Biochemist: The target is a type II toxin-antitoxin system RelE/ParE family toxin from unclassified Candidatus Altiarchaeales.

Target sequence: MFTIIPGPGAKKFLKNLNKKIRERILNKIRGLSENPRPIGSIKVVGEKDTYRIRIGDYRVLYEIYYDREIILVAKIDRRDRIYG

Starting nanobody, numbered sequentially: QVQLQESGGGLVQAGGSLRLSCAASGRTDDIFMRAWFRQTPGKEREFVAAINLFLNRTLYADSVKGRLTISRGNAKNTVSLQMNVLKPDDTAVYYCAAGTYYRGRVSTYWGQGTQVTVSS

Predicted structure:
Amino acid sequence: MFTIIPGPGAKKFLKNLNKKIRERILNKIRGLSENPRPIGSIKVVGEKDTYRIRIGDYRVLYEIYYDREIILVAKIDRRDRIYG
Amino acid sequence: QVQLQESGGGLVQAGGSLRLSCAASGRTDDIFMRAWFRQTPGKEREFVAAINLFLNRTLYADSVKGRLTISRGNAKNTVSLQMNVLKPDDTAVYYCAAGTYYRGRVSTYWGQGTQVTVSS
Repeated sequence: MFTIIPGPGAKKFLKNLNKKIRERILNKIRGLSENPRPIGSIKVVGEKDTYRIRIGDYRVLYEIYYDREIILVAKIDRRDRIYG
Repeated sequence: QVQLQESGGGLVQAGGSLRLSCAASGRTDDIFMRAWFRQTPGKEREFVAAINLFLNRTLYADSVKGRLTISRGNAKNTVSLQMNVLKPDDTAVYYCAAGTYYRGRVSTYWGQGTQVTVSS
């Protein structure tokens, strides 16, 4: 349904992850193709059609372009950073 | 700026096999999707197969499922289309395509095409 496009930061982050963790995150992202707003997805306040989802210690920030049926995976980061 | 070059087309008898390849050069880091389309004279290009390189997910037209397989090639920045149990109806010019994303812009690039002819 929706085409998933990786932003450069998200690509780089995933490349540096352990394969098992990377596949777990990718499986969750694949699900966005058919259900762009799954349970647990939170809208980012102040940003148009921008959402985030959590996978374990990780967060995925994504943007939905309904008119083009595109989802841009903008950023992926780890939640457990001590200072941020 | 992405350049695509197809190879591997030719003449084959019905029931035979061919393997097409498509090499990409230029700004290949921007490519998130590779695809194959085909065209017969007087008709629009029709979708054959695609692979989303980010998700490693493949998609096929119903008319080719089980017979044609898109995959990453052995060489860097290549994709292949394995074509098995070929039928005369598969006769067409086969085009590879690349979908790119750069700074908010989605673009499609095309190869020049390679002829596949399946004789009875």

Structures and binding changes alike are computed, not measured in the lab.

What happens with N52M in the nanobody's CDR2 and Y101M in CDR3?

Structural biologist: That variant ranks worse than the starting design, which remains the template. Binder Asn52 hydrogen-bonds to the backbone of target Ile4, and binder Tyr101 rests against target Ile5 and Leu72. Methionine offers neither the amide nor the ring, so either loss could matter, but the variant has no reliable pose to inspect.

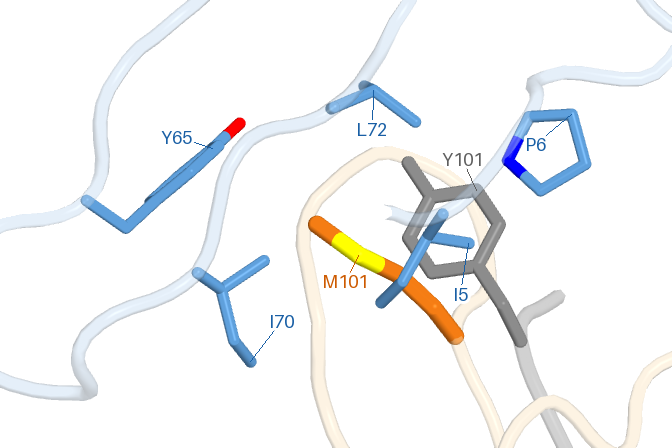
Y101M near target Ile5, Pro6 and Leu72, with the old side chain gray, the new one orange and target residues blue. Only one of the repeated predictions is pictured each time, with dashes for its possible hydrogen bonds; the discussion ignores those that don't recur across predictions.

Biochemist: What about L55F in CDR2 with Y101F?

Structural biologist: It ranks far worse, and its placement is uncertain. In the template, Leu55 lies against target Ile4 and Arg30, with a backbone hydrogen bond to the latter. Phenylalanine may be too bulky there, though removing the hydroxyl of binder Tyr101 could also contribute.

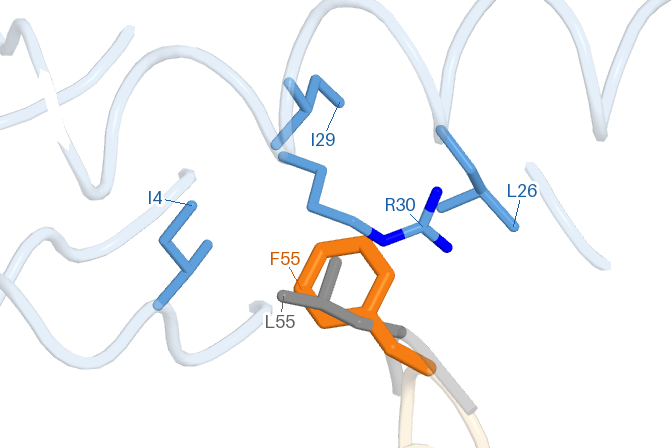
L55F beside target Ile4, Leu26, Ile29 and Arg30.

Biochemist: And R57M in CDR2 with Y101Q?

Structural biologist: This pair ranks worse. Binder Arg57 leans on target Arg30 and hydrogen-bonds to its backbone and to target Ser33. Methionine's side chain cannot donate those bonds, and polar glutamine seems a poor substitute for a ring against target Ile5 and Leu72. The new contacts cannot be assigned with confidence.

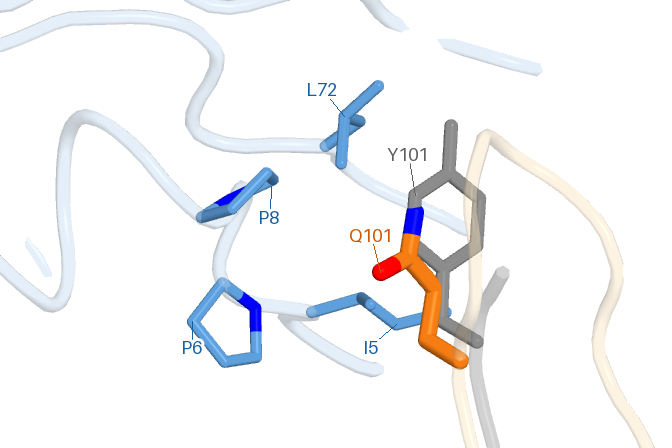
Y101Q with target Ile5, Pro6, Pro8 and Leu72.

Biochemist: How does R34M in CDR1 fare with R57L?

Structural biologist: It ranks far better and becomes the template. Binder position 34 has no consistent target contact before or after. Leu57 gives up arginine's hydrogen bonds and only grazes target Ser33, while binder Leu55 gains contact with target Ile29.

Those hydrogen bonds are evidently dispensable, but the contacts hardly explain so large a gain. Removing two positive charges might suit this lysine- and arginine-rich target, or the loops might settle differently. Neither substitution can be credited alone.

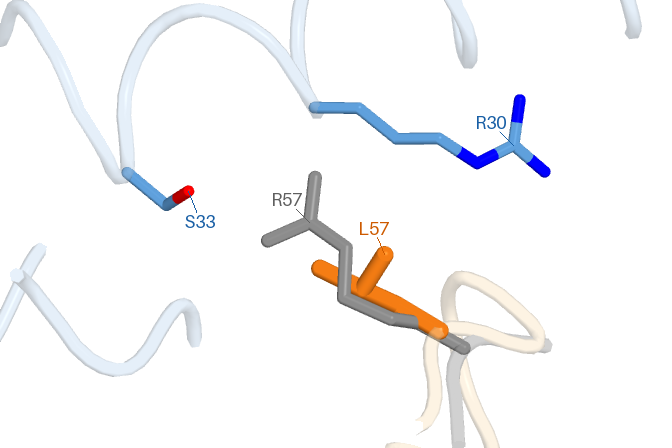
R57L next to target Arg30 and Ser33.

Biochemist: What do the CDR2 neighbours F54W and L55V do?

Structural biologist: Together they rank far worse, with no dependable pose. Binder Phe54 occupies a hydrophobic pocket lined by target Ile4, Pro6, Leu14, Leu26 and Ile29, with binder Leu55 alongside on Ile4, Ile29 and Arg30. Enlarging the ring while shortening its neighbour may upset their shared fit.

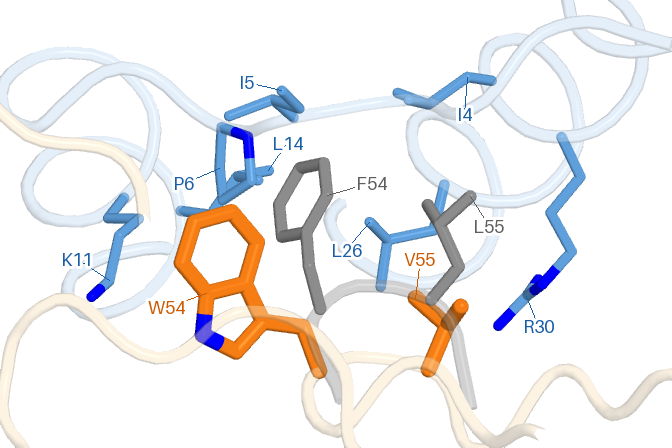
F54W and L55V laid onto the earlier pose, near target Ile4, Pro6, Leu14, Leu26 and Arg30.

Biochemist: Suppose L55V comes with V106I in CDR3?

Structural biologist: Then the variant ranks better, and both substitutions enter the template. Val55 keeps leucine's contacts, including the backbone hydrogen bond to target Arg30. Where Val106 merely brushes target Ile5, Arg68 and Ile70, the longer Ile106 settles against Ile5. Binder Phe54 also reaches target Val73, and binder Leu57 meets target Arg30.

Snugger nonpolar packing plausibly explains the gain. Since valine is tolerated here, tryptophan looks the likelier problem in the previous variant.

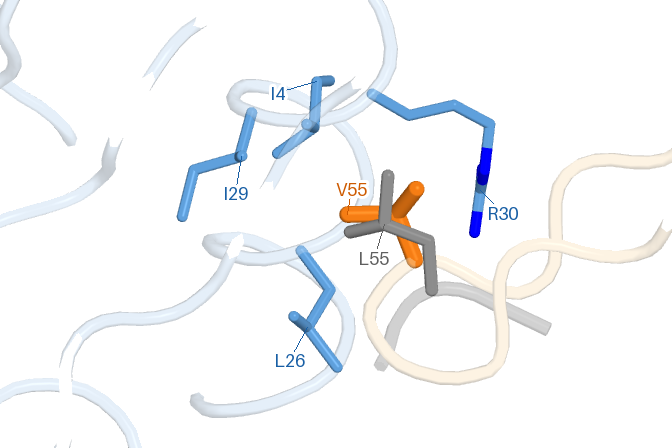
L55V among target Ile4, Leu26, Ile29 and Arg30.

Biochemist: What comes of L57W and L59T, both in CDR2?

Structural biologist: They rank worse. Trp57 keeps the contact with target Arg30 and adds Met1 and Glu34. However, the smaller Thr59 loses leucine's contact with target Met1, and binder Val55 parts from target Ile29. Wider coverage at the edge may not repay lost packing near the pocket.

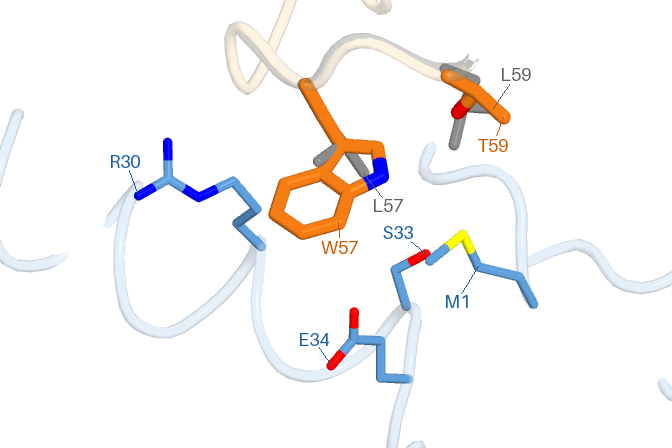
L57W and L59T with target Met1, Arg30, Ser33 and Glu34.

Biochemist: And F32V in CDR1 with L57D?

Structural biologist: That ranks far worse. Binder Phe32 covers target Ile5 and Pro6, whereas valine reaches only Ile5. Asp57 still lies against target Arg30, but no salt bridge is predicted. Binder Met33 and Phe54 pick up target Thr3 and Ile5, respectively, yet binder Phe54 and Val55 both lose target Ile29, and Val55 loses Ile4 too. This suggests that CDR2 sits less well in the pocket.

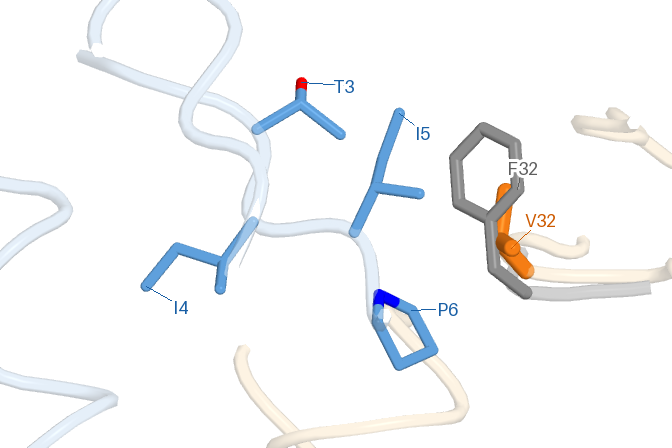
F32V beside target Thr3, Ile4, Ile5 and Pro6.

Biochemist: How about F32R with I106D?

Structural biologist: The variant ranks far worse and cannot be placed reliably. The template's Phe32 and Ile106 both touch target Ile5, and Phe32 also covers Pro6. Charged groups would probably pay to shed water against that nonpolar patch.

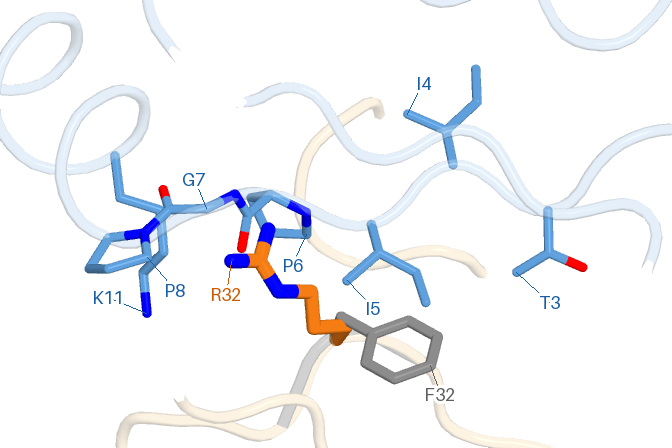
F32R overlaid on the earlier pose, near target Thr3, Ile5 and Pro6.

Biochemist: What does D29Q in CDR1 do alongside F54I?

Structural biologist: It ranks far worse, leaving the pose unresolved. Binder Asp29 hydrogen-bonds to target Lys11 through its backbone, which glutamine could in principle do too. Isoleucine lacks the broad ring with which binder Phe54 spans the pocket, so I suspect that change more, though it is not isolated.

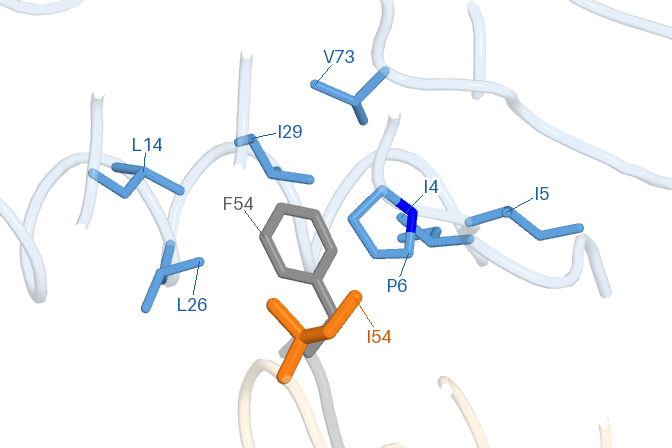
F54I laid onto the earlier pose, among target Ile4, Pro6, Leu14, Leu26, Ile29 and Val73.

Biochemist: Where does L57F with Y101H land?

Structural biologist: It also ranks far worse. In the template, Leu57 contacts target Arg30, and Tyr101 covers target Ile5 and Leu72. The smaller, more polar histidine may suit that hydrophobic pair poorly, but without a trustworthy pose I cannot exclude an effect of the new ring at 57.

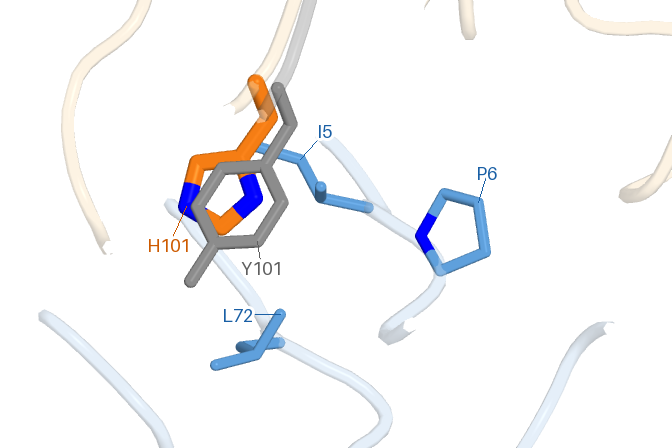
Y101H superimposed on the earlier pose, with target Ile5, Pro6 and Leu72.

Biochemist: And F32S together with L59F?

Structural biologist: These rank far worse, with no clear binding arrangement. Small, polar serine is unlikely to cover target Ile5 and Pro6 as binder Phe32 does. Phenylalanine at 59 also adds bulk where leucine meets target Met1, which may contribute.

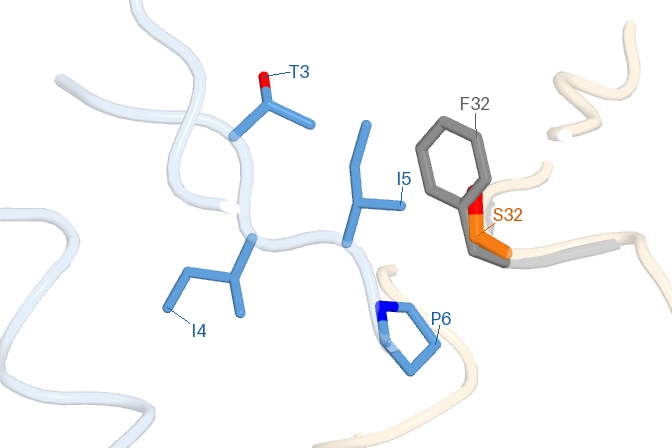
F32S on the earlier pose, beside target Thr3, Ile4, Ile5 and Pro6.

Biochemist: What about F54S with L57I?

Structural biologist: The ranking is far worse, and the new contacts are uncertain. Serine would leave the target's hydrophobic pocket largely empty. That seems more consequential than moving a branch in the side chain that meets target Arg30.

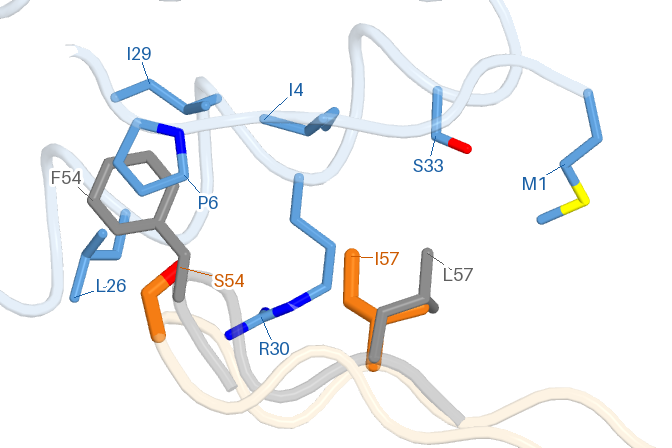
F54S and L57I laid onto the earlier pose, near target Ile4, Pro6, Leu26, Ile29 and Arg30.

Biochemist: How do F54Y and N56D in CDR2 compare with the template?

Structural biologist: They rank far worse and yield no convincing pose. Tyrosine keeps the ring but would bring a hydroxyl among nonpolar target side chains that cannot hydrogen-bond to it. Binder Asn56 only skims target Arg30, although a new charge there might still disturb the loop.

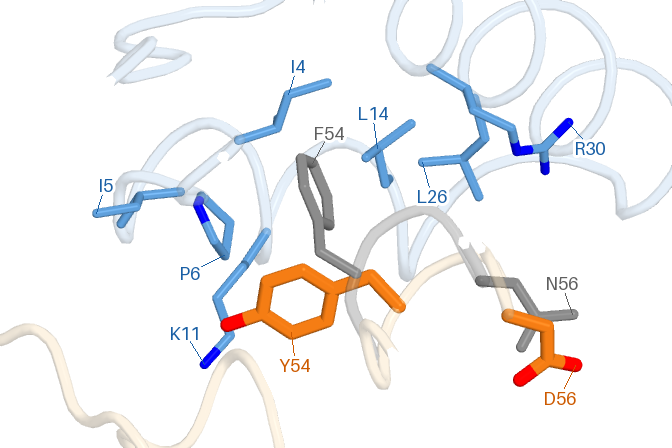
F54Y and N56D overlaid on the earlier pose, with target Ile4, Pro6, Leu14, Leu26 and Arg30.

Biochemist: And D29N with F54L?

Structural biologist: Again the variant ranks far worse. Its placement is too doubtful to show whether binder position 29 keeps its backbone bond to target Lys11. Leucine is hydrophobic but smaller than phenylalanine and not flat, so the pocket may select for shape as well as greasiness.

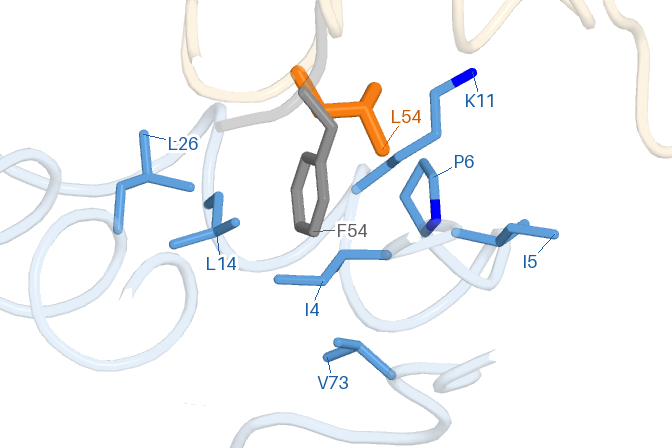
F54L on the earlier pose, among target Ile4, Pro6, Leu14, Leu26 and Val73.

Biochemist: What happens with M33Q in CDR1 and G99E in CDR3?

Structural biologist: This variant ranks better and takes over as the template. Gln33, like methionine, makes only glancing contact with target Thr3, and neither glycine nor glutamate at 99 steadily engages the target. Binder Leu57 gains contact with target Met1. The contacts leave the gain largely unexplained; an indirect effect on loop shape or overall charge is possible.

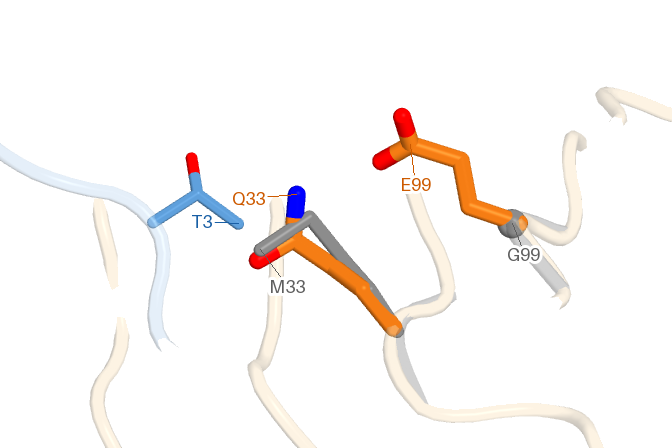
M33Q and G99E with target Thr3.

Biochemist: How does D29F do with I106L?

Structural biologist: It ranks worse. Phe29 retains the backbone hydrogen bond to target Lys11, but Leu106 trades isoleucine's packing against target Ile5 for faint contacts with Ile5, Arg68 and Ile70. Side-chain shape at 106 may matter, as may losing the negative charge at 29.

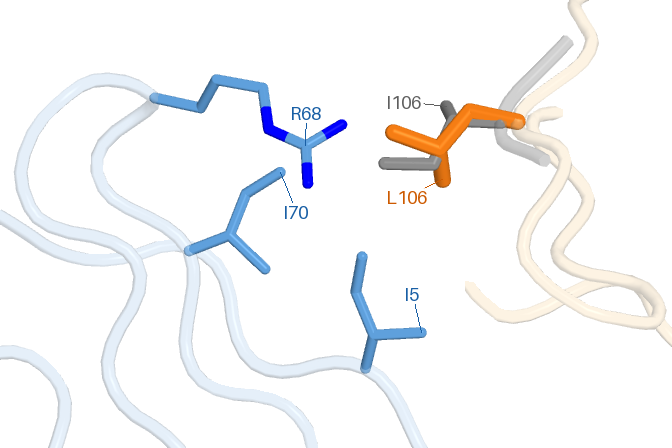
I106L near target Ile5, Arg68 and Ile70.

Biochemist: What about N52G with F54L?

Structural biologist: That pair ranks far worse, with no credible pose. Glycine removes the side chain that hydrogen-bonds to the backbone of target Ile4, while leucine replaces the ring lying against that same residue. Two adjacent anchors are probably compromised at once.

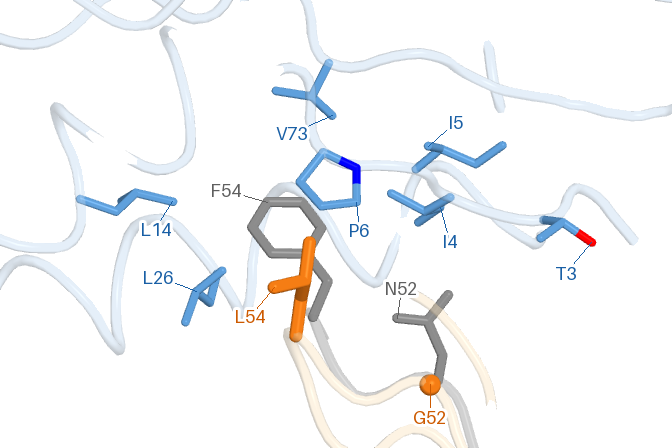
F54L and N52G laid onto the earlier pose, near target Ile4, Pro6, Leu14, Leu26 and Val73.

Biochemist: And F54W with L57Y?

Structural biologist: The variant ranks worse. Trp54 keeps phenylalanine's pocket contacts and adds target Ala10 and Lys11. Tyr57 keeps leucine's contacts with target Met1 and Arg30 and hydrogen-bonds to Glu34. Tryptophan can therefore be accommodated, and the contacts do not explain the decline, though the larger rings might introduce strain.

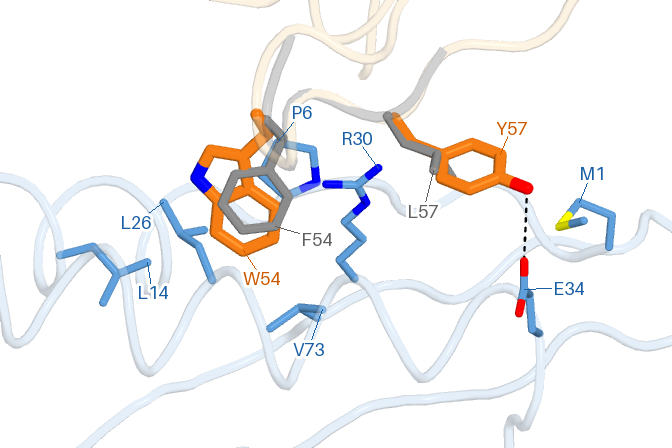
F54W and L57Y with target Met1, Pro6, Leu14, Leu26, Arg30, Glu34 and Val73.

Biochemist: Which design ranks best overall?

Structural biologist: The template carrying M33Q, R34M, L55V, R57L, G99E and V106I. It ranks far better than the start, and its interface is predicted with confidence.

Its sequence: QVQLQESGGGLVQAGGSLRLSCAASGRTDDIFQMAWFRQTPGKEREFVAAINLFVNLTLYADSVKGRLTISRGNAKNTVSLQMNVLKPDDTAVYYCAAETYYRGRISTYWGQGTQVTVSS

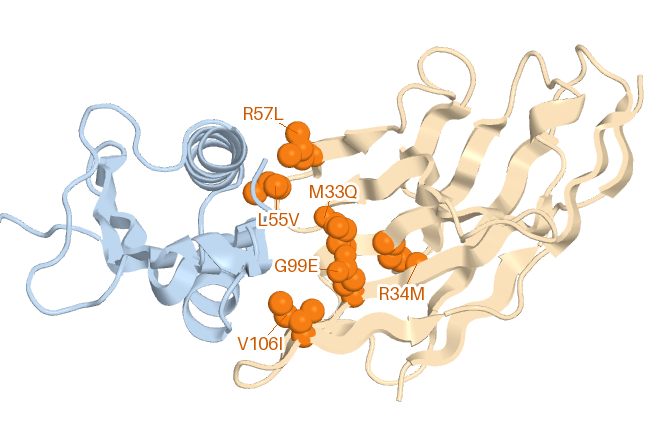
The final complex, with the target pale blue, the binder pale orange and side chains that differ from the start as orange spheres.

Biochemist: So what does this target want from a binder?

Structural biologist: The predictions favor phenylalanine at binder position 54, in the pocket formed by target Ile4, Pro6, Leu14, Leu26, Ile29 and Val73. Beside it, they favor Asn52 bonding to the backbone of target Ile4, a compact Val55 against target Ile4, Ile29 and Arg30, and an uncharged Leu57 against target Met1 and Arg30. Binder Phe32, Tyr101 and Ile106 supply two rings and a branched hydrophobic side chain around target Ile5, while the backbones of binder Asp29 and Val55 bond to target Lys11 and Arg30, respectively.

Because the substitutions come in pairs, each preference is an inference. Still, every variant replacing binder Phe32, Asn52, Phe54 or Tyr101 ranks worse, as does every one with a ring at 57. The predictions favor keeping that core, avoiding polar or charged groups against the hydrophobic patches, and perhaps lowering the binder's net positive charge, over adding bulk just to touch more of the target.